Student: The target is the Deacetylase PdaC domain-containing protein, with this sequence: MKLFSLLYFVVVLFNPFSGSSPTLPENNISIIKRGFNKNYPQLSYQLNISYPEILDENHEKHYELNLAVQKIMSAAITDFQGKLQKKGNASNFGYSYLNLDYNICRQYHGVLSVKFEKRTFYSGSGLKNPIDLSKTINYDVSRNRFIYIGDLFKPEVDYSKDLINYINSKYGCKFESPAVLNNFCIESTDLVIIIDDSEKNQNNKNVCENEIRIPWIDIEDILDEDNVGYKFLKGIKK

The starting minibinder is: DLFEDFFFFLSPYFIEEFVDLSVLFQELQKTGDDDDIKEFKEKFEEFKDFLEKNPNGDEEEKRKYFEELKELLEKLLERKN

Here is the predicted structure of the unmutated complex.
């Protein structure tokens, strides 16, 4: 965490506002859609990549966010290329492909939440195609730090137990590990837990949605009042 | 993998060029002999060392190095086919 962000956080905690929630400074960011499409007939595959280029308030590249985007994109490409080498891509009727795209879950009041969607097809591999995986970035622009699932909740609450019980009860899922909670979007009215195909099939007993929507109002009592989840609720009206 | 760490150092300026380079290297791994693959890996490690020692390096120098790596891969691939 940068020293500036730490000092800002200390000042906010040290000087609570009397009778009202503090208004945190907002850092404007902008997002430009970038991408490329490449065909490699000699290797029988194609890449179709879209990604966000994130700019700060000075219209310069936001270092930590663009680095996180680059890590997601490079991992998707290298994993796809590596699996093609191991599985032997030999199809006379088409190409294997990697499609990577993104959606903005939220961009309000100093919070950015982005979902990347990867779809891969491995021609002639015997795999059950297409394979869909998602990755997310959740970032507090005001505090210049990433948001992890535990950051949303009061420290004294076993949030993972409460969320797993909510998901299993309402959606008929049979998750036991809190690891399924690590991939999430922050939306205006909902916390969205994203379940990829590998998580659904690990124990052969899970028939569950790819996206689990948990309205913030349903879990408001366990949200940390000073965290970004509660800030999202307050920020909807502004 | 050799390219995974490299992406970490290479800002988004070169993402498309890097993908092209990785595709040529995949072809070399399929068709080249061990000496050719080793020759490219050694040149690639030199570039990685250059970037680590020159984090504020000129974009033109980085682009020149990319071109040298691409030309080496194309030369090595021509020897096989």
């Amino acid at each position: 965490m940068k020293l500036f962000s730490l000092l800002y956080f200390v000042v906010v905690l040290f000087n609570p506002f009397s009778g009202s929630s503090p208004t945190l400074p907002e850092n404007n960011i902008s997002i430009i859609k970038r991408g490329f499409n490449k065909n490699y007939p000699q290797l029988s595959y194609q890449l179709n990549i879209s990604y966000p280029e994130i700019l700060d308030e000075n219209h310069e590249k936001h270092y930590e966010l663009n680095l996180a985007v680059q890590k997601i994109m490079s991992a998707a490409i290298t994993d796809f290329q590596g699996k093609l080498q191991k599985k032997g891509n030999a199809s006379n009727f088409g190409y294997s492909y990697l499609n990577l795209d993104y959606n903005i879950c939220r961009q309000y009041h100093g919070v950015l939440s982005v979902k990347f969607e990867k779809r891969t097809f491995y021609s002639g591999s015997g795999l059950k195609n297409p394979i869909d995986l998602s990755k997310t970035i959740n970032y507090d622009v005001s505090r210049n730090r990433f948001i992890y699932i535990g950051d949303l909740f009061k420290p004294e609450v076993d949030y993972s137990k409460d969320l797993i019980n909510y998901i299993n009860s309402k959606y008929g899922c049979k998750f036991e590990s809190p690891a399924v909670l690590n991939n999430f979007c922050i939306e205006s009215t909902d916390l969205v837990i994203i379940i990829d195909d590998s998580e659904k099939n690990q124990n052969n007993k899970n028939v569950c949605e790819n996206e689990i929507r948990i309205p913030w109002i349903d879990i408001e009592d366990i949200l940390d009042e000073d965290n970004v989840g509660y800030k999202f609720l307050k920020g909807i009206k502004k | 993998d050799l390219f995974e760490d490299f992406f970490f150092f290479l800002s988004p300026y070169f993402i498309e060029e890097f993908v092209d380079l990785s595709v040529l290297f995949q072809e070399l791994q399929k068709t080249g002999d061990d000496d050719d693959i080793k020759e490219f890996k050694e040149k690639f490690e030199e570039f990685k060392d250059f970037l680590e020692k020159n984090p504020n390096g000129d974009e033109e120098e980085k682009r020149k190095y990319f071109e040298e790596l691409k030309e080496l891969l194309e030369k090595l691939l021509e020897r096989k086919n």

All structures and changes in binding here are predicted, not measured.

In the binder, Leu10 hydrogen-bonds through its backbone to target Gln70, and Ile15, in the first helix, rests against target Phe36 and Met73. Could you help me understand how Leu10→Ile together with Ile15→Lys affects recognition of the target?

Tutor: Predicted recognition suffers, so the starting design remains our baseline. No reliable bound arrangement emerges for this variant. Putting a charged lysine against nonpolar side chains is a plausible cause, but the two changes come together and either could be responsible.

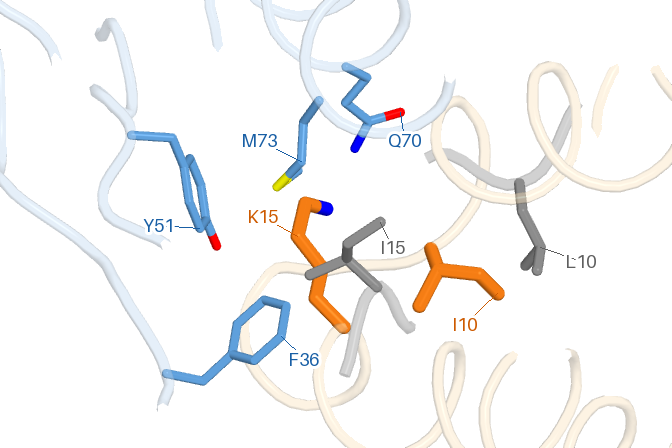
Binder changes Leu10→Ile and Ile15→Lys, with old side chains in gray, new ones in orange, and target Phe36, Tyr51, Gln70 and Met73 in blue. In every panel, a dashed line is a polar contact in that particular model; the discussion ignores those that don't recur across predictions.

Student: Binder Ser11, in a loop, only grazes target Gln70. Will the target be bound less tightly after Ser11→Val?

Tutor: No, about as tightly in the prediction, and serine stays. Valine also just grazes Gln70, so its extra nonpolar surface seems to go unused. Elsewhere, binder Glu27 loses its hydrogen bond to target Gln42.

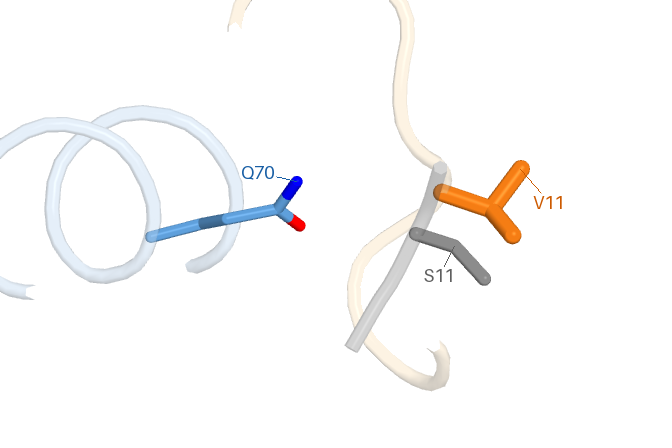
Binder Ser11→Val with target Gln70.

Student: Back to binder Ile15, against target Phe36 and Met73. Relative to the baseline, would Ile15→Phe be expected to raise or lower binding?

Tutor: Raise it, most likely, and this variant becomes the baseline. Phenylalanine keeps both contacts and reaches target Ile77, probably covering this hydrophobic patch more fully. The binder also shifts: its Gln26 settles against target Tyr45, its Phe7 loses a backbone hydrogen bond to target Gln70, and its Tyr13 leaves target Lys61.

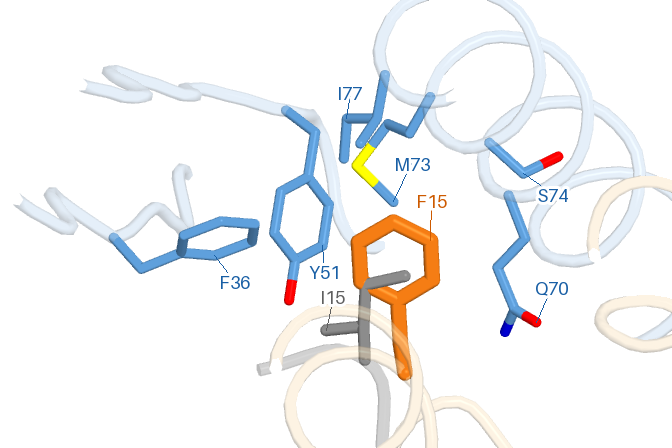
Binder Ile15→Phe with target residues including Phe36, Met73 and Ile77.

Student: Binder loop residue Glu4 skims target Ser74, Ala75 and Thr78. Explain briefly how Glu4→Asn changes binding.

Tutor: It leaves computed binding about as is, so glutamate stays. Asparagine skims only Ala75 and Thr78. The binder repositions, bringing its Tyr13, Phe15 and Val19 against target Lys61, Gln70 and Ile77 respectively, but those contacts yield no clear gain.

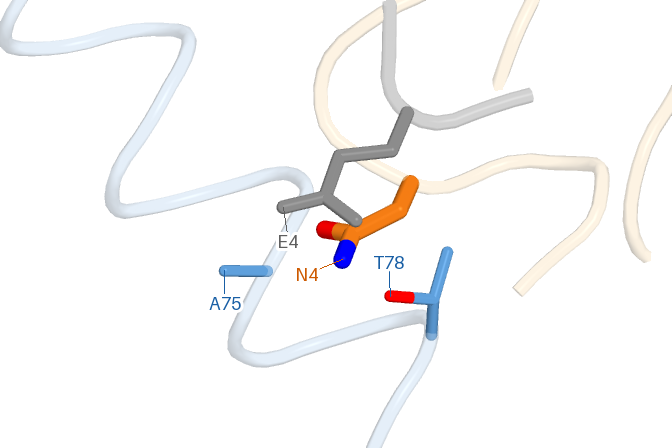
Binder Glu4→Asn with target Ala75 and Thr78, the old binder overlaid on the new pose.

Student: Val23, in the binder's first helix, lies against target Tyr40 and Leu43. I wonder what Val23→Ala does to recognition.

Tutor: Recognition is predicted to improve, and alanine joins the baseline. It keeps the Tyr40 contact and gives up Leu43, so contacts alone don't explain the gain. One possibility is that valine, which branches close to the backbone, suits this helical position less well.

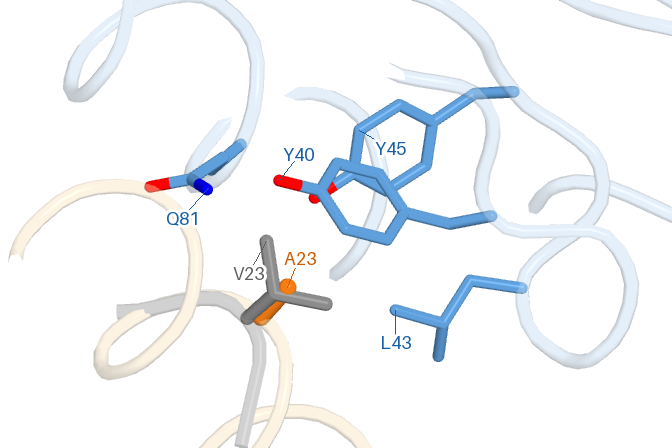
Binder Val23→Ala with target Tyr40, Leu43, Tyr45 and Gln81.

Student: Pro12, early in that binder helix, has only glancing contact with target Lys61 and Gln70. Does Pro12→Leu loosen the hold on the target?

Tutor: No, the modelled hold is about equally tight, and proline stays. Leucine does lie against target Asn66 and Gln70, but these polar neighbours may offer a hydrophobic side chain little reward.

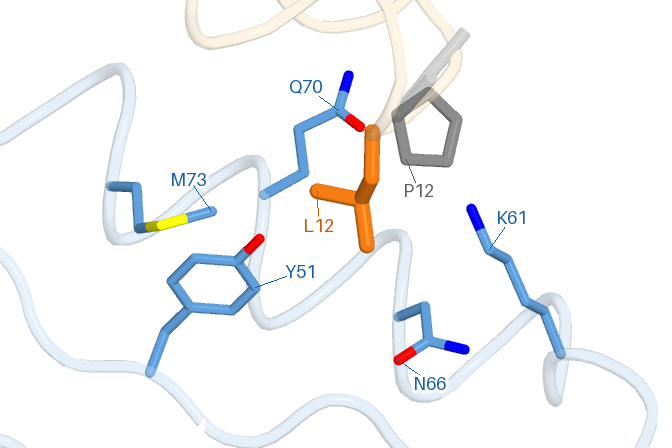
Binder Pro12→Leu with target residues including Lys61, Asn66 and Gln70.

Student: In this baseline, binder Glu4 just brushes target Thr78. Should we expect Glu4→Thr to raise or lower binding?

Tutor: Neither; expected binding is essentially unchanged, and the change is dropped. Threonine brushes the same residue. Since asparagine makes little difference either, this loop position appears peripheral.

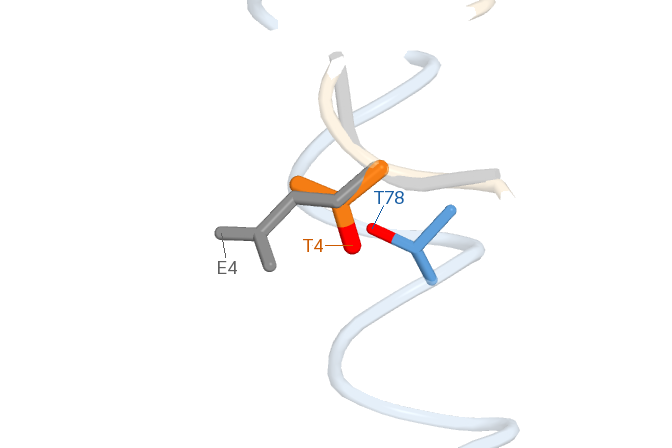
Binder Glu4→Thr with target Thr78.

Student: Lys30, far along the binder's first helix, hydrogen-bonds to the backbone of target Gln42. What does Lys30→Asp do to binding?

Tutor: It leaves predicted binding much as it is, and lysine stays. Aspartate loses that bond and only grazes target Leu43. Tolerating both the loss and a charge reversal suggests the bond contributes little.

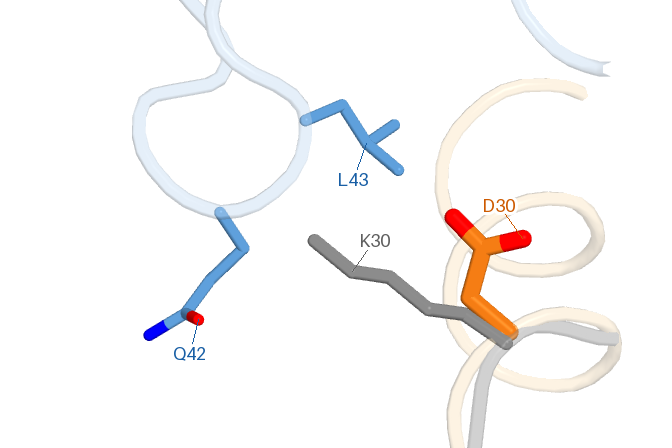
Binder Lys30→Asp with target Gln42 and Leu43.

Student: Binder loop residue Phe7 now rests on target Ser74 and Thr78, and its backbone again hydrogen-bonds to target Gln70. Can you help me see how Phe7→Asn affects recognition?

Tutor: Modelled recognition looks essentially the same, so the baseline holds. Asparagine gives up those contacts and lightly touches target Leu67 and Lys71, while binder Leu10 gains contact with target Tyr63. The loop may be flexible enough to compensate.

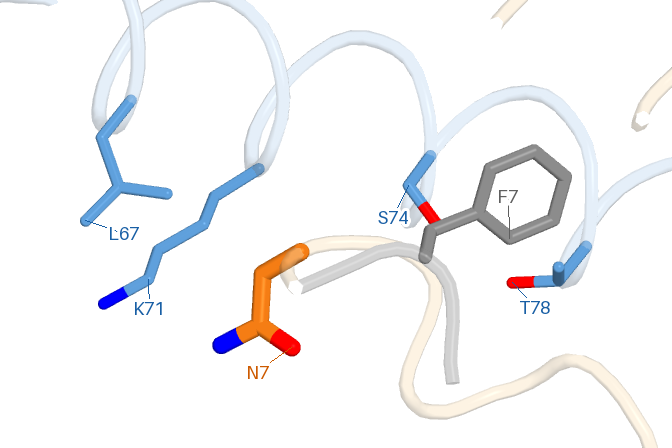
Binder Phe7→Asn with target Leu67, Lys71, Ser74 and Thr78.

Student: Tyr13, in the binder's first helix, currently has no consistent contact with the target. Will binding be less tight after Tyr13→Glu?

Tutor: No, it is predicted to be tighter, and glutamate is carried forward. It makes no lasting contact either, so the cause is unclear. A negative charge near a helix's beginning can stabilise it, and longer-range attraction to positive target residues is possible, but both are conjecture.

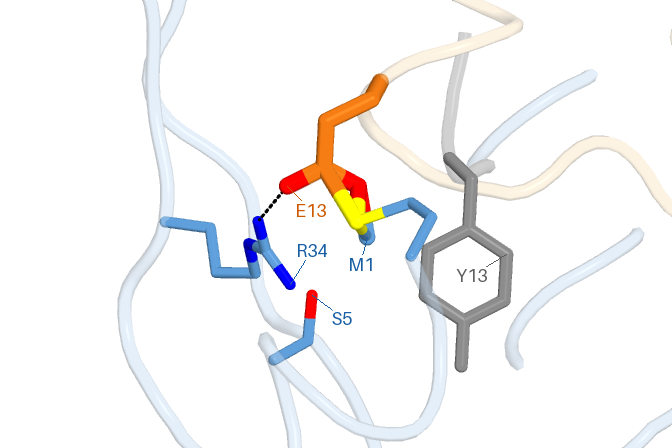
Binder Tyr13→Glu with target Met1, Ser5 and Arg34, the old binder overlaid on the new pose.

Student: Binder Ser11 now lightly touches target Lys61 and Gln70. Would Ser11→Asn be expected to raise or lower binding?

Tutor: Lower it, by the prediction, so serine stays. Asparagine keeps only a faint contact with Gln70, which hardly explains the decline. Valine's tolerance in the starting design argues against size alone; perhaps asparagine favours a different loop shape.

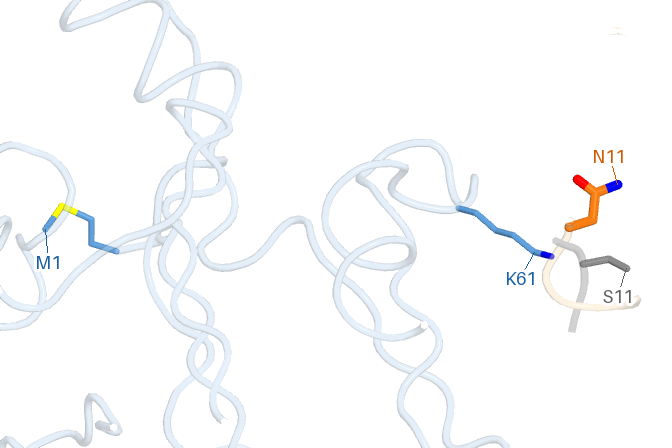
Binder Ser11→Asn with target Met1 and Lys61.

Student: Binder loop residue Phe9 leans on target Tyr63, while Leu76, in the binder's third helix, makes no regular target contact. Explain how Phe9→Tyr together with Leu76→Met changes binding.

Tutor: The pair boosts computed binding, and both enter the baseline. Tyr9 lies against target Lys61, Tyr63, Asn66, Leu67 and Gln70, while Met76 finds no consistent partner there. Binder Phe3 also gains contact with target Ser74, and binder Val19 with target Phe36. A ring bearing a hydroxyl plausibly suits this mixed polar and nonpolar surface, but neither change appears alone, so the credit belongs to the pair.

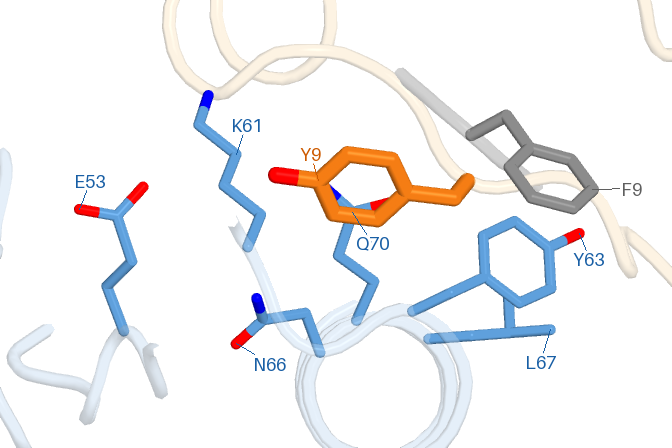
Binder Phe9→Tyr with target Glu53, Lys61, Tyr63, Asn66, Leu67 and Gln70.

Student: Binder Pro12 now sits against target Arg34. I wonder how Pro12→Leu affects recognition in this setting.

Tutor: Predicted recognition suffers, and proline stays. Leucine trades Arg34 for target Tyr51, Asn66 and Gln70. Binder Phe7 regains its backbone hydrogen bond to target Gln70 and its contacts with target Ser74 and Thr78, but binder Phe3 loses Ser74, and binder Tyr9 loses target Tyr63 and Asn66. Leucine may compete with Tyr9 for space, which would explain why a change that is neutral in an earlier baseline is costly in this one.

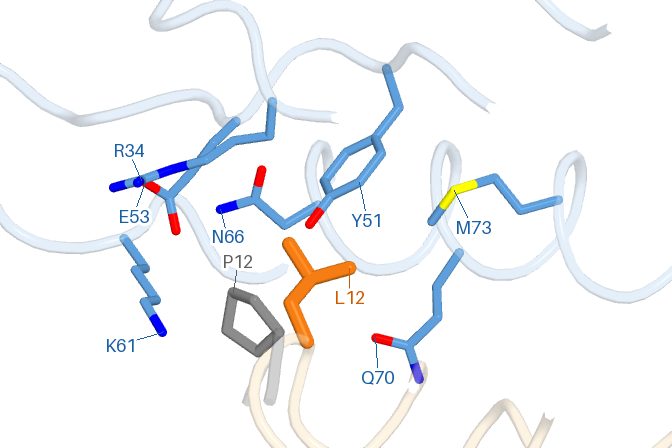
Binder Pro12→Leu with target residues including Arg34, Tyr51, Asn66 and Gln70.

Student: Binder Ala23 contacts target Tyr40. Will the target be held less tightly after Ala23→His?

Tutor: No, about equally tightly as modelled, so alanine stays. Histidine contacts target Tyr40, Leu43 and Tyr45, and hydrogen-bonds to Tyr45. Binder Gln26 loses its own Tyr45 bond and Leu43 contact, bonding to target Gln85 instead. Binder Lys30 gains contact with Leu43, and binder Asp20 fits less closely against target Lys38. Gains and losses may cancel. There is evidently room here, so valine's drawback is more likely shape than size.

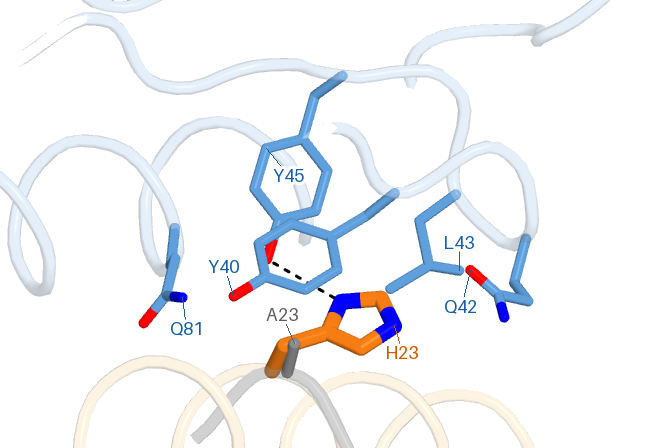
Binder Ala23→His with target Tyr40, Gln42, Leu43, Tyr45 and Gln81.

Student: Gln26, in the binder's first helix, nestles among target Leu43, Tyr45 and Gln81, hydrogen-bonding to Tyr45 and to Gln81's side chain and backbone. Would Gln26→Met raise or lower binding?

Tutor: Neither; binding is expected to stay about level, and glutamine remains. Methionine loses the hydrogen bonds but keeps those neighbours and reaches target Leu84 and Gln85. Broader contact probably offsets the missing bonds.

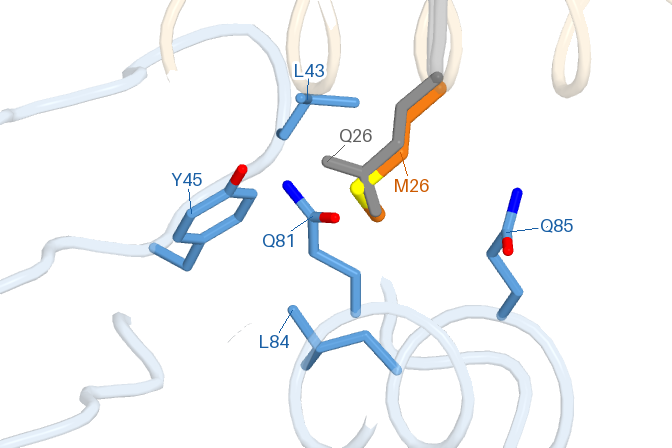
Binder Gln26→Met with target Leu43, Tyr45, Gln81, Leu84 and Gln85.

Student: Binder Gln29, a turn further along, touches and hydrogen-bonds to target Gln85. Briefly, how does Gln29→Leu change binding?

Tutor: It leaves predicted binding roughly as is, and the change is not kept. Leucine loses the bond and merely brushes Gln85, suggesting that this polar pairing adds little, perhaps because water serves as well.

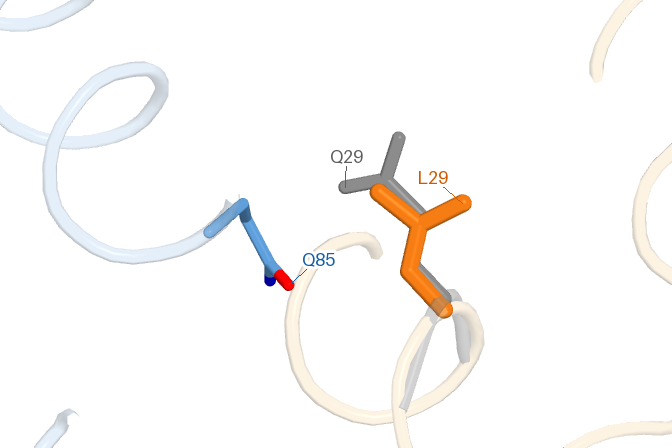
Binder Gln29→Leu with target Gln85.

Student: Which design comes out best overall?

Tutor: The one combining Phe9→Tyr, Tyr13→Glu, Ile15→Phe, Val23→Ala and Leu76→Met. It is predicted to bind far better than the starting design, and its interface is modelled with confidence. Its sequence is: DLFEDFFFYLSPEFFEEFVDLSALFQELQKTGDDDDIKEFKEKFEEFKDFLEKNPNGDEEEKRKYFEELKELLEKMLERKN

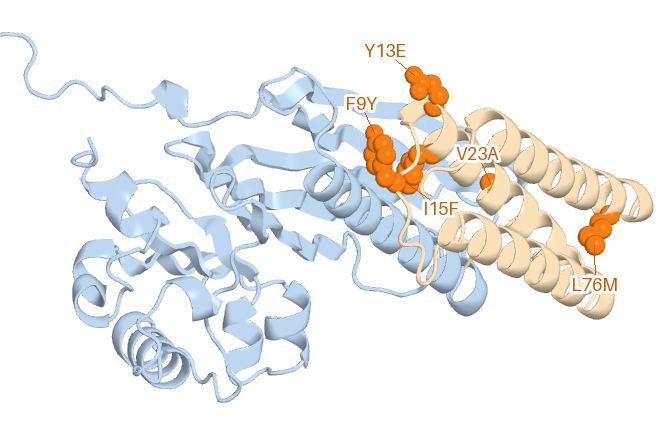
The whole final complex, with the target in pale blue, the binder in pale orange, and side chains that differ from the start as orange spheres.

Student: So what does this target want from a binder?

Tutor: The predictions favour an interface carried by the binder's first helix and the loop before it. Binder position 15 does best with phenylalanine among the residues tried, covering target Phe36, Met73 and Ile77 with binder Val19 alongside. Position 23 favours alanine over valine and tolerates histidine. Glutamate beats tyrosine at 13 without direct contact, and tyrosine at 9, spread across the surface around target Tyr63, is favoured in company with binder Met76.

Around these, binder Glu16 and Asp20 form salt bridges with target Lys38. Binder Asp20, Ser22 and the Leu10 backbone hydrogen-bond to target Tyr40, Gln81 and Gln70 respectively, though no variant isolates their worth. Binder position 26 accepts glutamine or methionine, and positions 4, 7, 29 and 30 tolerate the changes tried.

The predictions disfavour, in the binder, lysine at 15 paired with isoleucine at 10, asparagine at 11, and leucine at 12 in the design carrying Tyr9. They give little reason to add a contact when it comes at the expense of a neighbour's.